Engineer: The target is a polymerase nucleotidyl transferase domain-containing protein from Methylobacteriaceae: MTTPASVAELVPATAEYPALKTLLEWIEAVYVLEDVLLFGSRAKGSADPDNDWDILVVLPDNADERLLDPLLGYETQRGSGVYADVLCSLKSEFLSDLTVANSRTRDIAGHAVCVFSR

The starting binder is a nanobody: QLQLVETGGGLVKPGGSLRLSCVVSGFPVSIGYMAWVRQAPGKELEWVSSISSIVGIIYYEDSVKGRFTISTDNAKNTLYLQMSSLKPEDTAVYYCARARPPGPTDPSYFDHWGQGTQVTVSS

Backbone model:
């Protein structure tokens, strides 16, 4: 078994989400990142217009630990034009959690789409 | 859209002080990396200082350490460079820029620039 070069290899790529344009630009300007995934109801196609956007930012394992602070995710989405829950995971944590039955990460990987990859 | 506007440049005698301002619109200065870069006549761009206030990291080029202070006012969405003990070799156009990871001190990674403000240090 080989480790994927990026988490984006494990999920489908998707077309643009115009509503996320500003948020994604800000995420790229704030984070040292490998991939950005959309998950939750927006990715499943089951969202109503009022649902939040669920975003996972996948960080390289050598990322500065300050990037993991949830406050940074909150401040990054504030004013971007959407309500988003911006979460982070180190690449190795994401891949490790995929091996755990019923983990949140396994659920995410089952329906997430990649919206940005380096 | 992201816009950066520098002000506060001028003529000052050696040993004097100036404060440069950069008003930012379209991006909160509090979440990203912001930088000052300068270009002396006939010289290449020289990175001066960078800040991310939420991450709590500040960088200075060696020749300005102890003389220049970078800061932000998040309520005004403004970046500052307080310059003191100015020397003739500080003469340059000073630019405000948005820096980018992974190179917050490398101008080749910076993606948006202001128009610049002239600082002249002369007797």
């Amino acid at each position: 078994m080989t480790t994927p070069a990026s988490v984006a290899e494990l999920v489908p790529a998707t077309a643009e989400y115009p509503a996320l344009k500003t948020l994604l630009e800000w995420i790229e300007a704030v984070y040292v990142l490998e991939d950005v995934l959309l998950f939750g109801s927006r990715a499943k196609g089951s969202a109503d217009p009022d649902n939040d956007w669920d975003i996972l930012v996948v960080l390289p394992d050598n990322a500065d630990e300050r990037l993991l602070d949830p406050l940074l995710g909150y401040e990054t989405q504030r004013g971007s034009g959407v309500y988003a829950d911006v979460l982070c995971s180190l690449k190795s944590e994401f891949l490790s959690d995929l091996t755990v039955a019923n983990s949140r990460t396994r659920d995410i990987a089952g329906h997430a789409v990649c919206v940005f990859s380096r | 859209q992201l816009q950066l506007v520098e002000t506060g440049g001028g003529l000052v005698k050696p040993g004097g002080s100036l404060r440069l301002s950069c008003v930012v619109s379209g991006f909160p200065v509090s979440i990203g990396y912001m930088a000052w870069v300068r270009q002396a006549p006939g010289k290449e761009l020289e990175w001066v200082s960078s800040i991310s206030s939420i991450v709590g990291i500040i960088y200075y080029e060696d020749s300005v350490k102890g003389r220049f202070t970078i800061s932000t006012d998040n309520a005004k969405n403004t970046l500052y460079l307080q310059m003191s003990s100015l020397k003739p070799e500080d003469t340059a156009v000073y630019y405000c820029a948005r820096a980018r990871p992974p190179g917050p001190t490398d101008p080749s990674y910076f993606d948006h620039w202001g128009q610049g403000t002239q600082v002249t240090v002369s007797s």

Where do they meet?

Analyst: Mostly on target helices. Every structure and binding verdict here is a computed prediction, not a measurement. Numbering is sequential along each chain, not by an antibody scheme.

In CDR1, binder Phe27, Pro28 and Ile31 cover a patch around target Trp26 and Val30. In CDR2, binder Ile54, Val55 and Ile57 meet target Arg66, Leu72 and Glu75. In CDR3, binder Arg98 and Arg100 pair with target Glu25 and Glu28, while binder Pro101 reaches an adjoining loop.

Engineer: Could tryptophan in place of binder Tyr33 weaken the interaction?

Analyst: Unlikely; predicted binding stays similar, so the baseline stands. Tyrosine only grazes target Val30, and tryptophan only grazes target Ala29. The larger ring adds no real packing, and binder Ile54 loses contact with target Glu75.

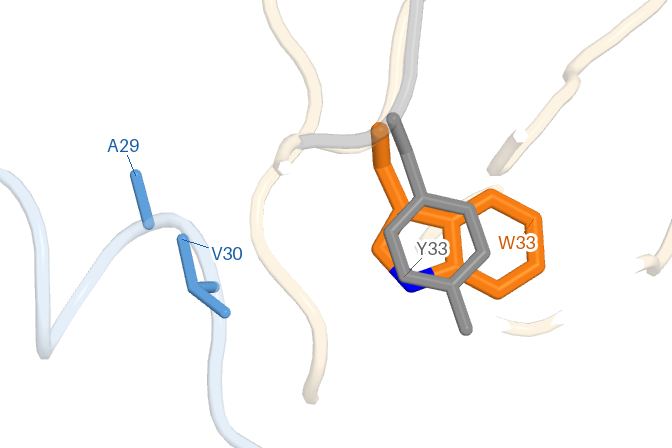
Tryptophan (orange) in place of binder Tyr33 (gray), with target Ala29 and Val30 (blue). In every panel, a dashed line is a polar contact in that particular model; the text goes by what most predictions agree on, which may be fewer bonds.

Engineer: What happens to affinity with methionine in place of binder Pro101?

Analyst: Predicted affinity falls. Proline rests against target Ala29, Tyr31 and Val32, whereas this candidate cannot be placed reliably. The rigid ring may hold CDR3 in a shape that flexible methionine cannot.

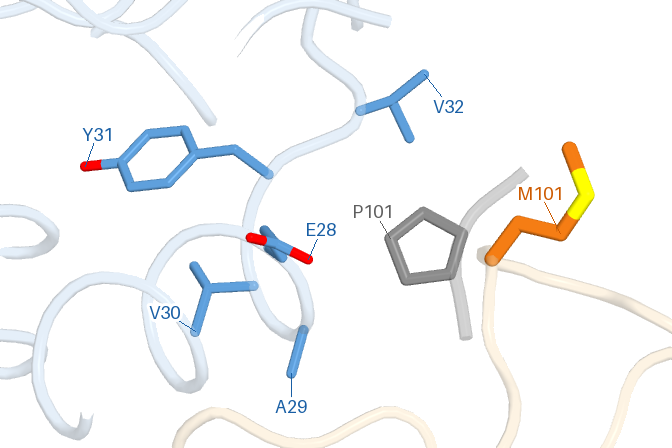
Methionine in place of binder Pro101, with target Ala29, Tyr31 and Val32.

Engineer: Would you keep or drop glutamate in place of binder Arg100?

Analyst: Drop it; modelled binding suffers. Arginine lies against target Glu28 and forms a salt bridge with it, despite target Arg118 nearby. With glutamate the pose is uncertain, plausibly because attraction to Glu28 becomes repulsion.

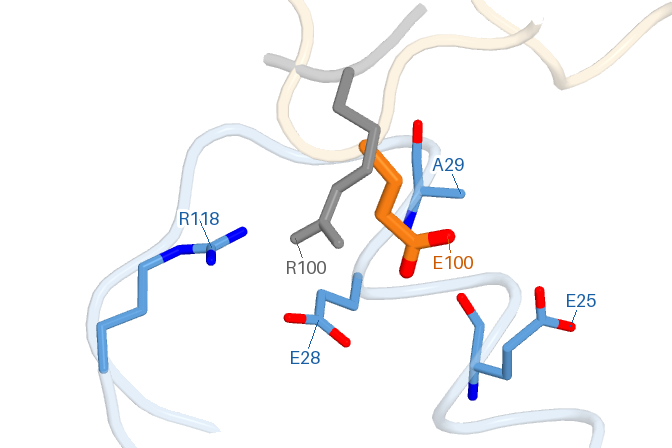
Glutamate in place of binder Arg100, laid onto the baseline pose, with target Glu28 and Arg118.

Engineer: Does valine in place of binder Pro101 make a stronger binder?

Analyst: No, it is predicted to be weaker. Proline's fit against target Ala29, Tyr31 and Val32 gives way to an unsettled pose. Neither long methionine nor compact valine serves, suggesting that proline's shape matters beyond its hydrophobicity.

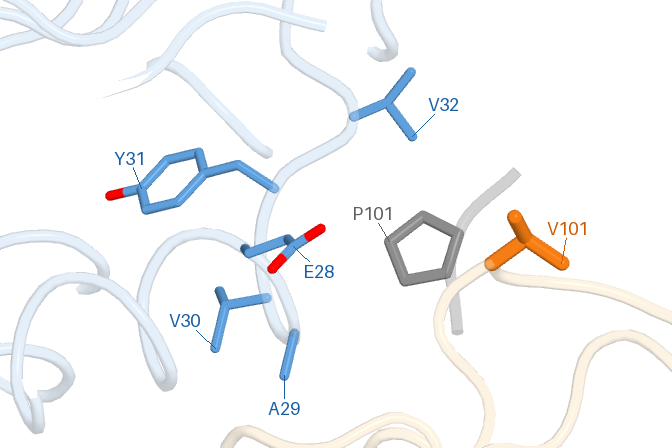
Valine in place of binder Pro101, laid onto the baseline pose, with target Ala29, Tyr31 and Val32.

Engineer: Is tyrosine in place of binder Ile31 an improvement or a regression?

Analyst: A predicted regression. Isoleucine nestles among target Val30, Glu75 and Thr76, and the tyrosine candidate has no dependable placement. Its ring may be too bulky for that space.

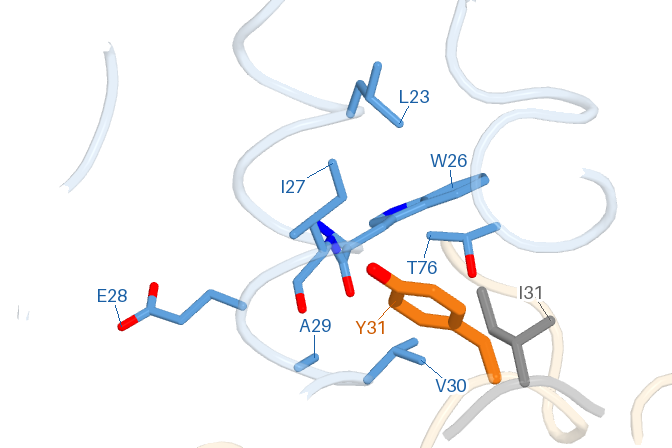
Tyrosine in place of binder Ile31, laid onto the baseline pose, with target Trp26, Val30 and Thr76.

Engineer: Could lysine in place of binder Arg100 weaken the interaction?

Analyst: Unlikely; it is expected to stay similar, and arginine remains. Lysine loses the packing against target Glu28 but keeps the salt bridge. Alongside the glutamate result, this suggests that charge matters more here than shape.

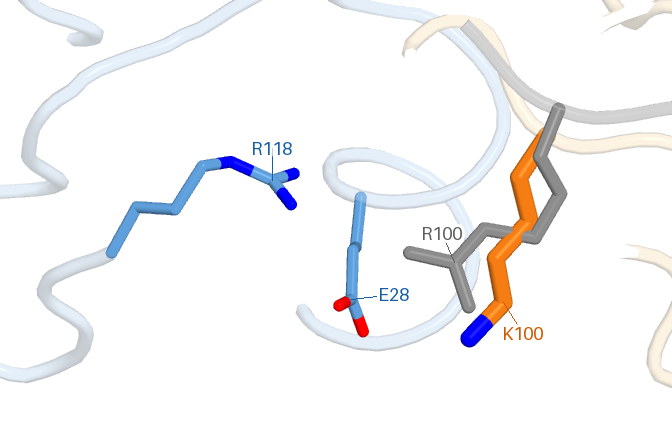
Lysine in place of binder Arg100, with target Glu28 and Arg118.

Engineer: What does phenylalanine in place of binder Gly26 do to affinity?

Analyst: Computed affinity holds steady, so glycine stays. Either residue merely brushes target Trp26, so the added ring apparently finds little to cover.

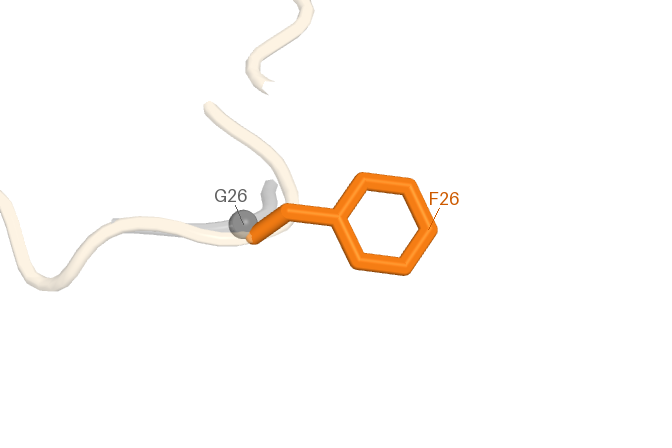
Phenylalanine in place of binder Gly26, with no target residue close enough to draw.

Engineer: Would you keep or drop alanine in place of binder Ile31?

Analyst: Drop it; predicted binding suffers badly, and the pose becomes doubtful. A methyl group probably cannot fill isoleucine's space among target Val30, Glu75 and Thr76. With tyrosine also worse, a medium-sized hydrophobic side chain seems to suit this spot.

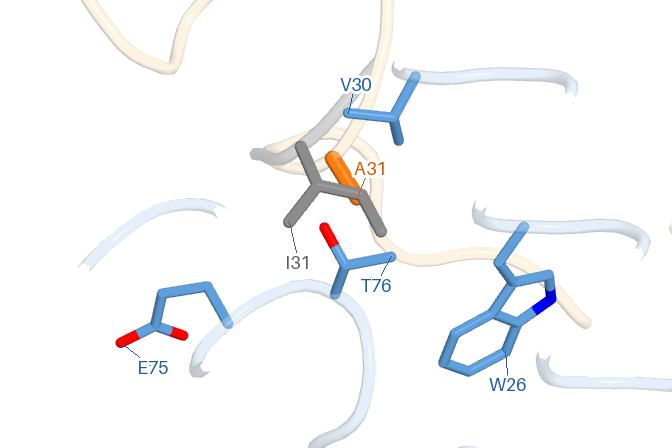
Alanine in place of binder Ile31, laid onto the baseline pose, with target Val30, Glu75 and Thr76.

Engineer: Does phenylalanine in place of binder Gly32 make a stronger binder?

Analyst: Yes, far stronger by prediction, and it becomes the baseline. Glycine hardly reaches target Ala29 and Val30, while phenylalanine lies against target Glu25, Trp26 and Ala29, probably burying nonpolar helix surface.

Its neighbours shift too. Binder Ile31 trades target Val30 for Trp26, binder Ile54 gains target Val30 and Thr76, and binder Phe27 leaves target Trp26 and Ala29.

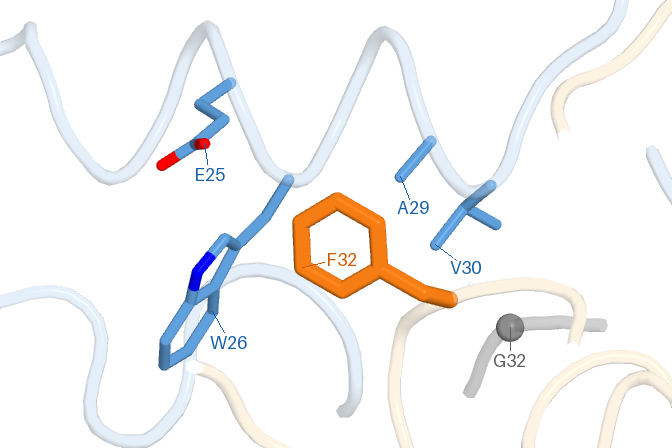
Phenylalanine in place of binder Gly32, with target Glu25, Trp26, Ala29 and Val30.

Engineer: Is proline in place of binder Phe32 an improvement or a regression?

Analyst: A regression in modelled binding. The ring's packing against target Glu25, Trp26 and Ala29 shrinks to a faint touch on Ala29. Like glycine, proline seems to lack the reach.

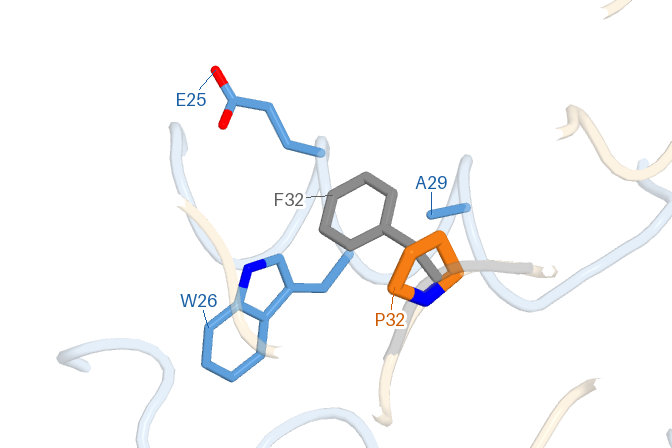
Proline in place of binder Phe32, with target Glu25, Trp26 and Ala29.

Engineer: Could tyrosine in place of binder Phe32 weaken the interaction?

Analyst: Unlikely; it is predicted to strengthen it, and tyrosine joins the baseline. The ring still covers target Trp26 and Ala29, though no longer Glu25. The contacts don't explain the gain.

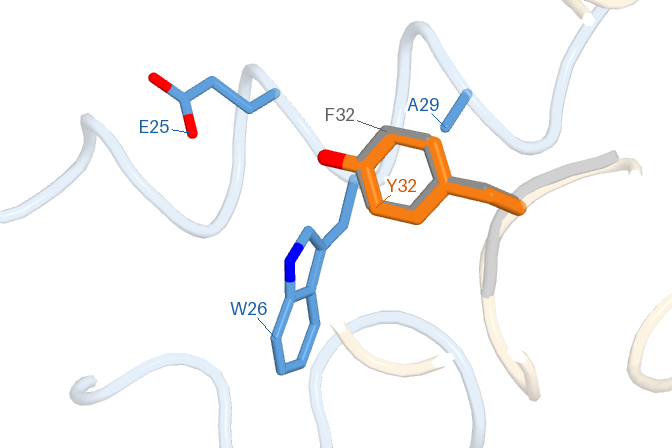
Tyrosine in place of binder Phe32, with target Glu25, Trp26 and Ala29.

Engineer: What happens to affinity with histidine in place of binder Tyr33?

Analyst: Predicted affinity falls. Both residues only skim target Ala29 and Val30, so the contacts offer no reason. Since tryptophan is tolerated in the starting design, a larger, less polar ring may help support the binder's own loops.

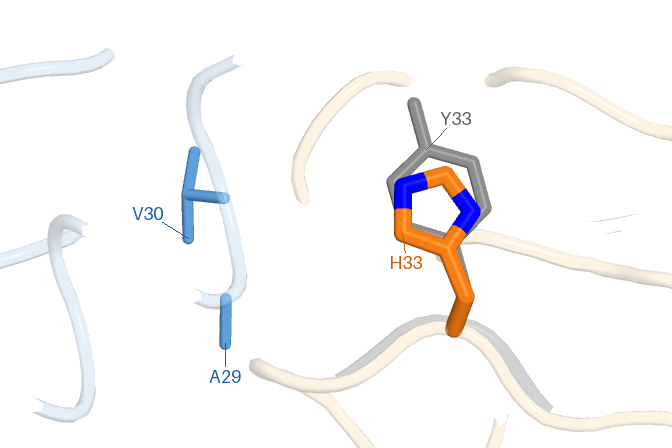
Histidine in place of binder Tyr33, with target Ala29 and Val30.

Engineer: Would you keep or drop glutamate in place of binder Pro102?

Analyst: Keep it; computed binding improves, making this the baseline. Proline has no lasting contact with the target, whereas glutamate forms a salt bridge with target Arg118, which likely accounts for the gain. Placement seems decisive, since the same acid at binder position 100 would face target Glu28.

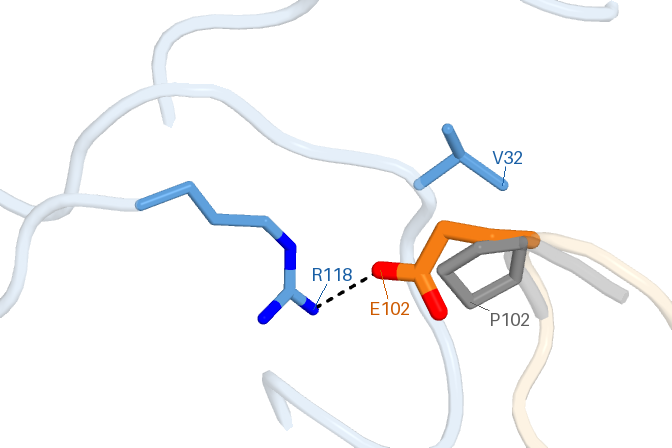
Glutamate in place of binder Pro102, with target Val32 and Arg118.

Engineer: Does leucine in place of binder Ile57 make a stronger binder?

Analyst: No, it is predicted to bind about as well, so isoleucine stays. The two are alike in size and chemistry, and both lean on target Arg66.

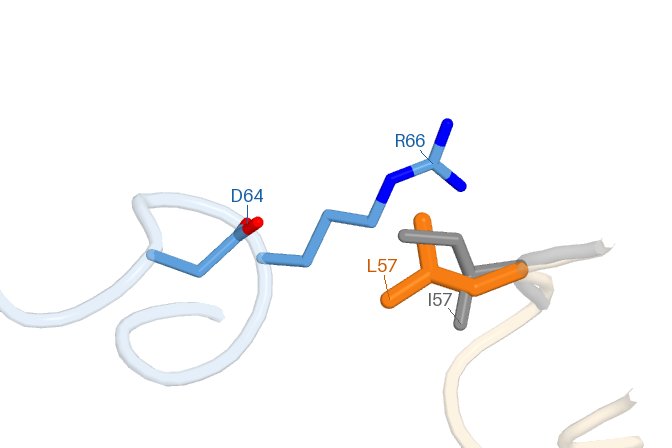
Leucine in place of binder Ile57, with target Asp64 and Arg66.

Engineer: Is threonine in place of binder Ile57 an improvement or a regression?

Analyst: Neither; modelled binding is on par, and the baseline is unchanged. Threonine keeps the contact with target Arg66, although binder Val55 loses target Leu72. Position 57 appears to tolerate a smaller, more polar residue.

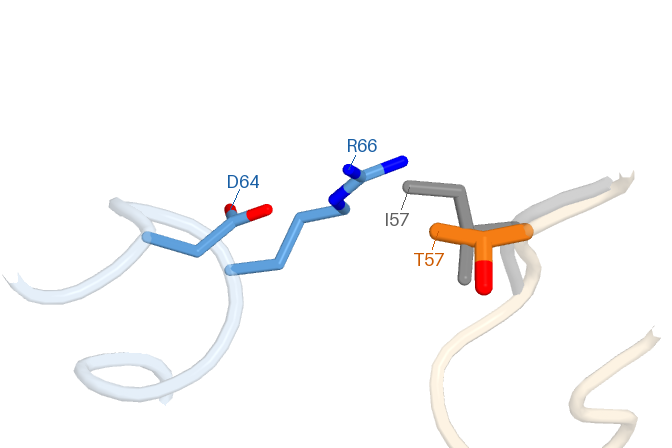
Threonine in place of binder Ile57, with target Asp64 and Arg66.

Engineer: Which candidate is best overall?

Analyst: The one with tyrosine in place of binder Gly32 and glutamate in place of binder Pro102. It has a confidently modelled interface and is predicted to bind far better than the start. Its sequence is: QLQLVETGGGLVKPGGSLRLSCVVSGFPVSIYYMAWVRQAPGKELEWVSSISSIVGIIYYEDSVKGRFTISTDNAKNTLYLQMSSLKPEDTAVYYCARARPEGPTDPSYFDHWGQGTQVTVSS

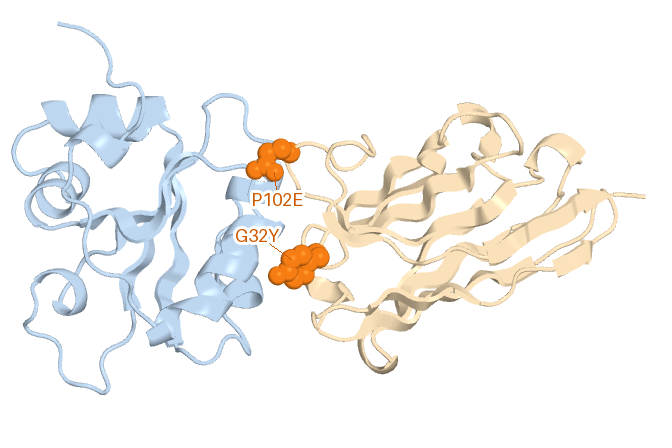
The final complex, with the target pale blue, the binder pale orange, and binder Tyr32 and Glu102 as orange spheres.

Engineer: So what does this target want from a binder?

Analyst: The predictions favor an aromatic ring at binder position 32, preferably tyrosine, over target Trp26 and Ala29, and an acid at binder position 102 opposite target Arg118. They also favor keeping binder Ile31 against target Trp26 and binder Pro101 against target Ala29, Val30 and Tyr31. Binder Pro28, Ile54 and Val55 supply further nonpolar packing, though no substitution tests them, and position 57 is forgiving.

In the binder, they argue against alanine or tyrosine at 31, glycine or proline at 32, histidine at 33, and methionine or valine at 101. They also disfavor an acid at 100, though that comparison uses the starting design: in the final one, binder Arg100 remains near target Arg118 without its salt bridge to target Glu28. Extra bulk at binder positions 26 and 33, which scarcely reach the target, brings no predicted benefit.